# Binder replacements against a bacterial STAS/SEC14 domain-containing protein

Target, a bacterial STAS/SEC14 domain-containing protein: MKFEEHGIFEVKVEGRLLLVEATGPFNEELINQYQSALKSCINTLQGSSWNQVITLHDMSLFTPEAEQALTHSLIERHNKGLESCGVVIGDVNCKALVSAQMSRCYQKANVKHKYFTTLEEAKAWLG

Starting minibinder: SEEEEEEELEEEVRALPRQLRILLRLLVEEARRNGDSGAEIRRKRRRLIRFFRREMREILEANQ

In silico complex, binder last:
């Protein structure tokens, strides 16, 4: 069941690219649900290197516990072949705060990342 | 008193961005599902509010 004021995410695979649409805010429970929804996509992609694009919509803040959970999820994805993530983030509420949280997660997980305003730019960067 | 501290904290919550207020609601709902006491829920809320106030202050100072 979805509530309008709760976070949601949608995931799909296109070739060697994991595409994610996400709307926050995020608590630890939602990040754990996200990780569970990713399992089949990761199983399809693991075995060779792959990349991700995540599009953040509207409200995308993380609790400290969610940030830690996202870091652990990214470490697992990196170990299973994730190299780089393009982050599509437009003119969203608290953009500086969200970007700081996301950057900490990618840095700790040793996943390359870059911020873009459009999906096309992120895909071009990943090449 | 604890009641005065709680009222002061609620005023701080009203000044927070809407996204943080939604996060606080999610925290309370999660804590209730886990069976946390009212005192534990209040402590978790205080910690989250103080965490984000510090984060916002640090971002403002970095942009100086």
């Amino acid at each position: 069941m979805k509530f309008e004021e709760h976070g949601i995410f949608e995931v799909k695979v296109e070739g060697r690219l994991l595409l994610v649409e996400a709307t926050g805010p995020f608590n630890e429970e939602l990040i754990n649900q996200y990780q569970s929804a990713l399992k089949s996509c990761i199983n399809t992609l693991q075995g060779s290197s792959w990349n991700q694009v995540i599009t953040l919509h509207d409200m995308s803040l993380f609790t400290p516990e969610a940030e830690q959970a996202l870091t652990h999820s990214l470490i697992e994805r990196h170990n299973k072949g994730l190299e780089s993530c393009g982050v599509v983030i437009g003119d969203v509420n608290c953009k500086a705060l969200v970007s700081a949280q996301m950057s900490r997660c990618y840095q700790k997980a040793n996943v390359k990342h870059k911020y873009f305003t459009t999906l096309e730019e992120a895909k071009a960067w990943l090449g | 008193s604890e009641e005065e501290e709680e009222e002061e904290l609620e005023e701080e919550v009203r000044a927070l961005p809407r996204q943080l207020r939604i996060l606080l609601r999610l925290l309370v709902e999660e804590a209730r599902r886990n069976g946390d006491s009212g005192a534990e829920i209040r402590r978790k809320r205080r910690r989250l509010i103080r965490f984000f106030r510090r984060e916002m202050r640090e971002i403002l100072e970095a942009n100086q």

All structures and binding effects were predicted by computation, not measured.

## Helix 3 and the target's Pro64 and Leu97

The first design had alanine in place of Leu48 and tyrosine in place of Phe51. Both original residues touched the target's Pro64, and Leu48 also met Thr63. The pair improved predicted binding and was carried forward. The binder shifted, and Tyr51 hydrogen-bonded to the target's Glu67, Gln101 and Arg104, although neither replacement could be credited alone.

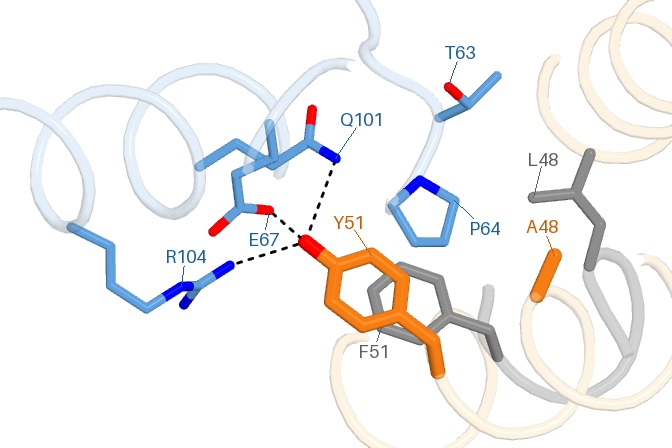
Alanine for Leu48 and tyrosine for Phe51 near the target's Pro64, Glu67, Gln101 and Arg104, with old side chains gray, new ones orange and target residues blue. Here and below, any dashes link polar atoms that lie close in one sampled model; the description keeps to bonds found in a majority of the models.

Next came leucine in place of Glu55, which lay against the target's Leu97 and formed a salt bridge with Arg104. In computed binding, this was an improvement over the parent, the best design so far, and was kept. Leu55 contacted the target's Leu97 and Gln101, and the binder's Ile59 reached Ala100. The added packing apparently outweighed the lost salt bridge.

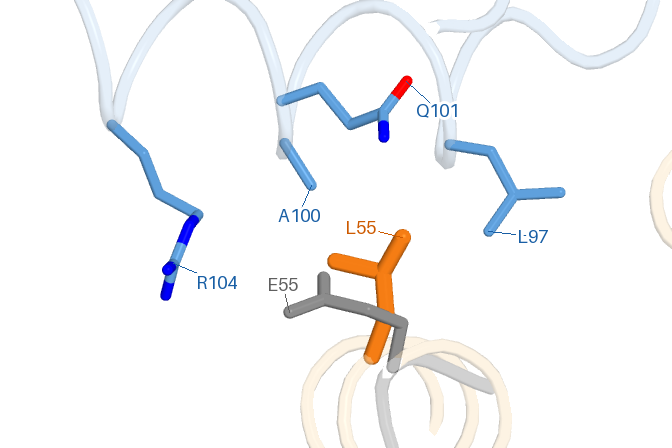
Leucine for Glu55 near the target's Leu97, Gln101 and Arg104.

## The central contacts of both helices

Methionine was tried in place of Leu23, which rested on the target's Leu61, Phe62 and Thr63. The design was predicted to beat the parent on binding and succeeded it. Met23 kept those contacts and added the target's Pro25, probably through its longer, more flexible side chain.

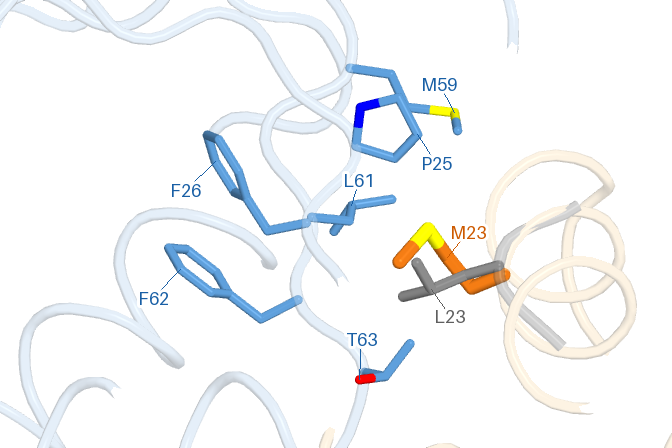
Methionine for Leu23 near the target's Pro25, Leu61, Phe62 and Thr63.

The next design combined alanine in place of Leu27, methionine in place of Tyr51 and valine in place of Ile59. On the target, Leu27 had touched Thr63; Tyr51, Pro64, Glu67 and Gln101; and Ile59, Ala96, Leu97 and Ala100. The predicted net result was an improvement, and all three were retained. Tyrosine's hydrogen bonds and the contact with the target's Ala100 from position 59 disappeared, while the binder's Glu30 gained packing on Glu28. These contacts did not readily explain the gain.

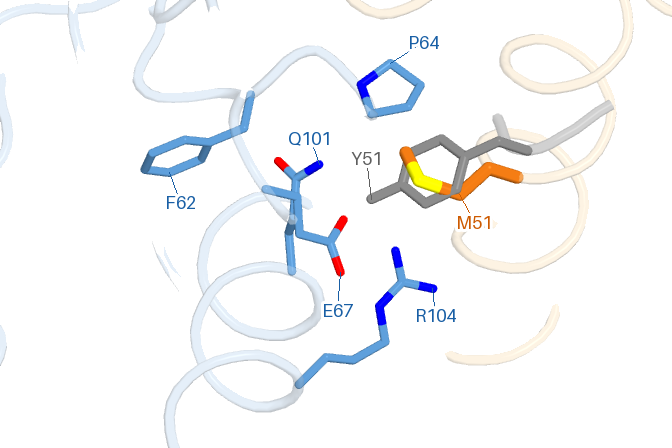
Methionine for Tyr51 near the target's Pro64, Glu67 and Gln101.

Tyrosine in place of Lys44 was paired with isoleucine in place of Leu55. Lys44 grazed the target's Glu65, while Leu55 now nestled against Leu97, Ala100 and Gln101. Following these replacements, the modelled complex was far less stable, with no reliable binding arrangement. Either the aromatic ring or isoleucine's different branching could have been responsible.

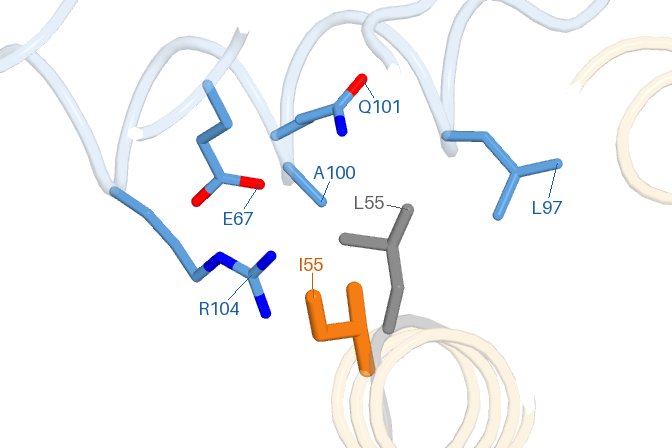
Isoleucine for Leu55, overlaid on the parent's pose near the target's Leu97, Ala100 and Gln101.

Another design put lysine in place of Glu30 and histidine in place of Leu55. Glu30 hydrogen-bonded to the target's Asn27 and the backbone of Glu28 and Glu29, despite their like charges. This variant was expected to bind far more weakly than the parent and could not be positioned with confidence. Losing those hydrogen bonds may have outweighed any charge attraction, but the histidine was also a possible cause.

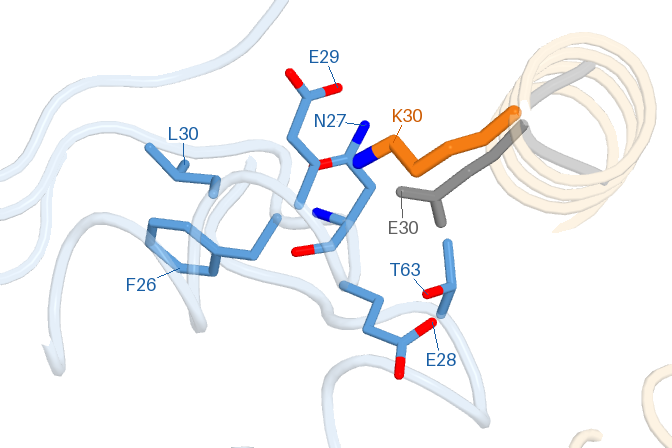
Lysine for Glu30, overlaid on the parent's pose near the target's Asn27, Glu28 and Glu29.

## Around the target's Thr63 and Pro25

Phenylalanine was introduced in place of Ala27, which sat against the target's Thr63. It sharply weakened predicted binding, leaving the binder's placement uncertain. A rigid ring was probably too bulky for a site that had earlier accommodated leucine.

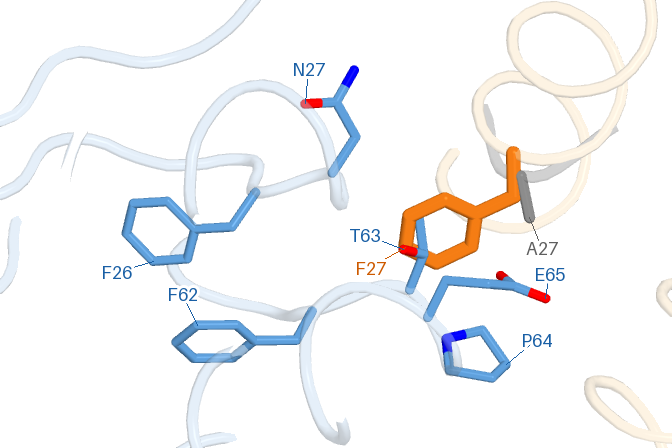
Phenylalanine for Ala27, overlaid on the parent's pose near the target's Thr63, Pro64 and Glu65.

Tryptophan in place of Phe52 enlarged a ring that touched the target's Pro64. For predicted binding, this was a step backward. Trp52 added contact with the target's Thr63, but the salt bridge from the binder's Glu58 to Arg104 was lost, suggesting that the extra bulk disturbed the seating of helix 3.

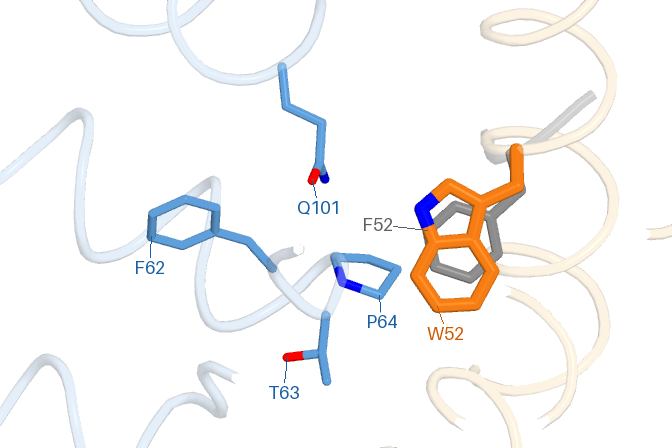
Tryptophan for Phe52 near the target's Thr63 and Pro64.

Asparagine was then tried in place of Ala27, beside the target's Thr63. It likely tied with the parent on modelled binding, and alanine stayed. Asn27 kept that contact and hydrogen-bonded to the target's Glu65, perhaps just repaying the cost of taking its amide out of water.

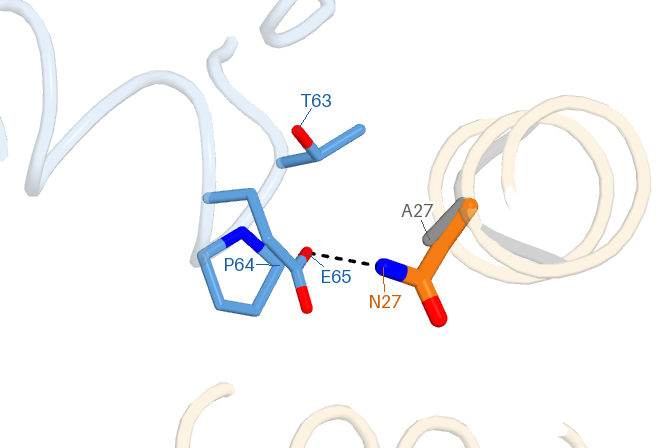
Asparagine for Ala27 near the target's Thr63 and Glu65.

Glutamine in place of Leu26 accompanied lysine in place of Arg47. Leu26 had covered the target's Pro25, and Arg47 had formed a salt bridge with Glu65. Overall, the prediction was a setback. Gln26 only brushed the target, and Lys47 made no lasting contact. Reduced nonpolar packing was a plausible cause, though it was not isolated.

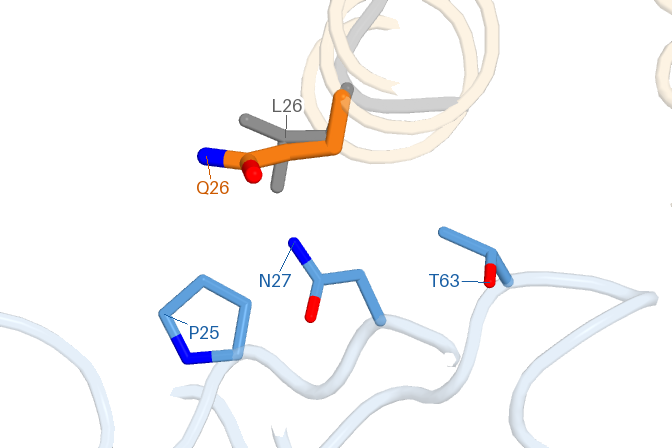
Glutamine for Leu26 near the target's Pro25, Asn27 and Thr63.

## Helix 1, away from the interface

Methionine was tested in place of Glu12, which had no persistent contact with the target. Afterward, the computed complex was about equally stable, and the parent was retained. Met12 also made no stable contact, which probably explained the result.

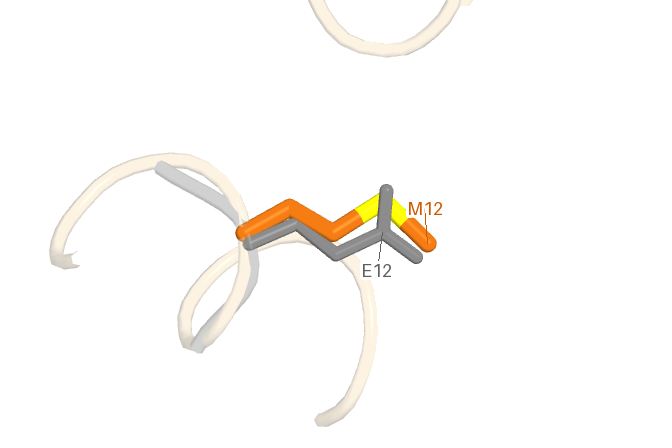
Methionine for Glu12, with no target residue close enough to draw.

## Helix 3 and the target's Pro64, Glu65 and Arg104

Glutamine was put in place of Ala48, which touched the target's Pro64. This variant was expected to bind much more weakly, and no dependable pose emerged. Since leucine had fitted here in the starting pose, the polar amide may have mattered as well as size.

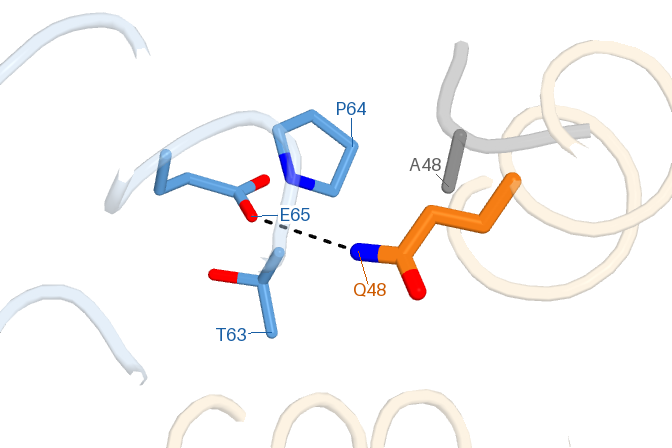
Glutamine for Ala48 near the target's Thr63, Pro64 and Glu65.

Aspartate in place of Leu55 brought a charge beside the target's Leu97, Ala100 and Gln101. It had little effect on predicted binding and was not adopted. Asp55 hydrogen-bonded to the target's Gln101 and formed a salt bridge with Arg104. These interactions apparently offset the lost packing and the nearby like charge of the target's Glu67.

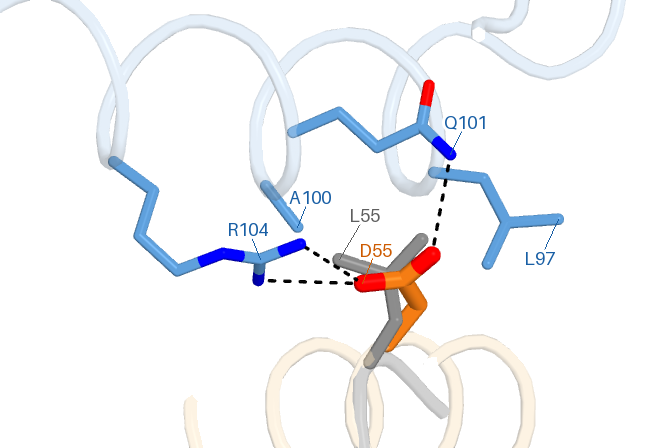
Aspartate for Leu55 near the target's Leu97, Gln101 and Arg104.

Glutamate in place of Arg47 reversed the charge that paired with the target's Glu65. In predicted binding, it was neither a clear gain nor a loss, so arginine remained. Glu47 held no regular contact, while the binder's Gln19 gained a hydrogen bond to the target's Asn93. The salt bridge therefore seemed dispensable.

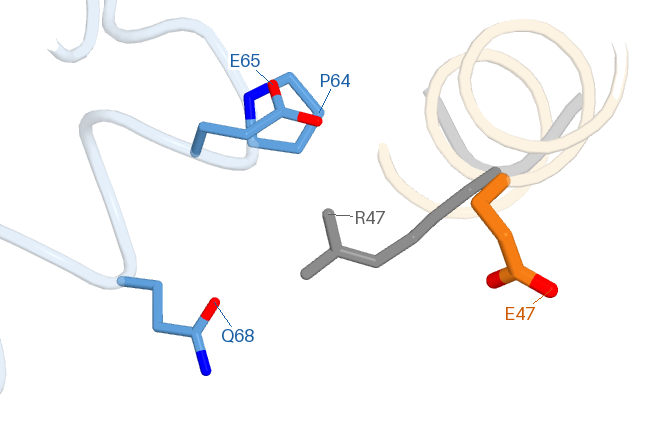
Glutamate for Arg47 near the target's Glu65 and Gln68.

## Helix 2 and the interface margins

One design combined phenylalanine in place of Leu26, lysine in place of Ala27 and arginine in place of Glu58. The original residues met the target's Pro25, Thr63 and Arg104, respectively. It was predicted to lose heavily to the parent on binding and had no trustworthy pose. Crowding along helix 2 and repulsion from the target's Arg104 were both possible causes.

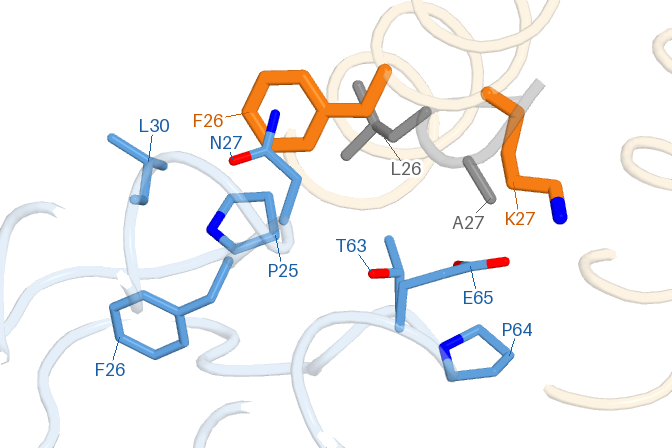
Phenylalanine for Leu26 and lysine for Ala27 near the target's Pro25 and Thr63.

Another had aspartate in place of Pro17, serine in place of Glu30 and tyrosine in place of Glu58. Pro17 skimmed the target's Leu97, Glu30 hydrogen-bonded around Asn27, and Glu58 paired with Arg104. In sum, the prediction was a large setback, with the binding geometry unresolved. Losing both glutamates' interactions may have contributed, but the three effects could not be separated.

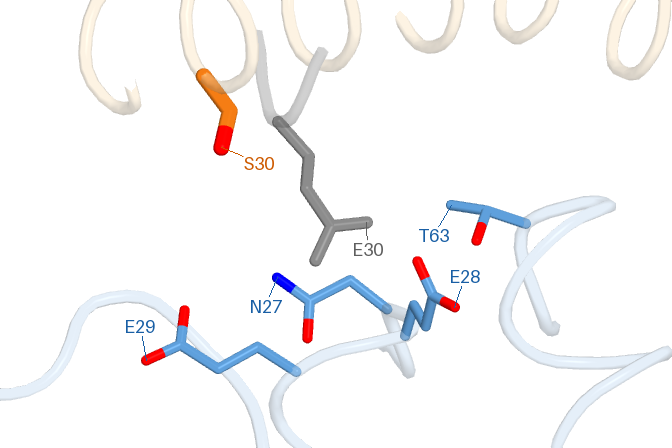
Serine for Glu30, overlaid on the parent's pose near the target's Asn27, Glu28 and Glu29.

Alanine was tried in place of Gln19, which leaned on the target's Met59 and Cys94. The modelled complex remained about as stable, and glutamine was kept. Ala19 made only glancing contacts, suggesting that this packing contributed little.

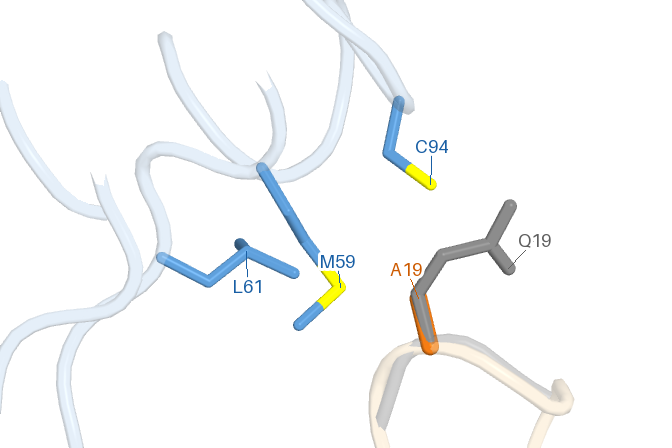
Alanine for Gln19 near the target's Met59, Leu61 and Cys94.

## The whole interface

The best design came from the fourth round and carried Met23, Ala27, Ala48, Met51, Leu55 and Val59. Its interface was modelled with confidence, and its predicted binding was far better than that of the starting design.

Final sequence: SEEEEEEELEEEVRALPRQLRIMLRLAVEEARRNGDSGAEIRRKRRRAIRMFRRLMREVLEANQ

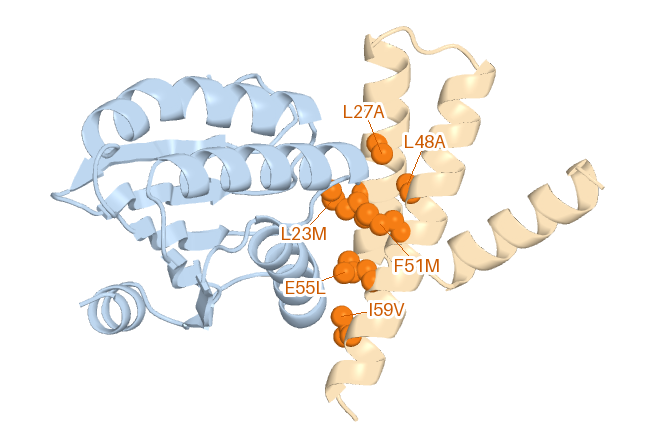
The final complex, with the target pale blue, the binder pale orange and side chains that differ from the start as orange spheres.

The predictions favored a largely nonpolar face on helices 2 and 3. It placed the binder's flexible Met23 across the target's Pro25 and Leu61 to Thr63, Leu26 on Pro25, and Ala48, Met51 and Phe52 around Pro64. The binder's Leu55 and Val59 covered the target's Leu97, although aspartate served about equally at 55 through polar contacts. Position 27 suited a small or medium side chain.

The predictions also supported keeping the binder's Glu30 and Glu58, with the caveat that neither was replaced alone. Binder positions 12, 19 and 47 tolerated the single replacements tried. The clearest things to avoid were phenylalanine at 27, glutamine at 48 and, less severely, tryptophan at 52, all of which added bulk beside the target's Thr63 and Pro64.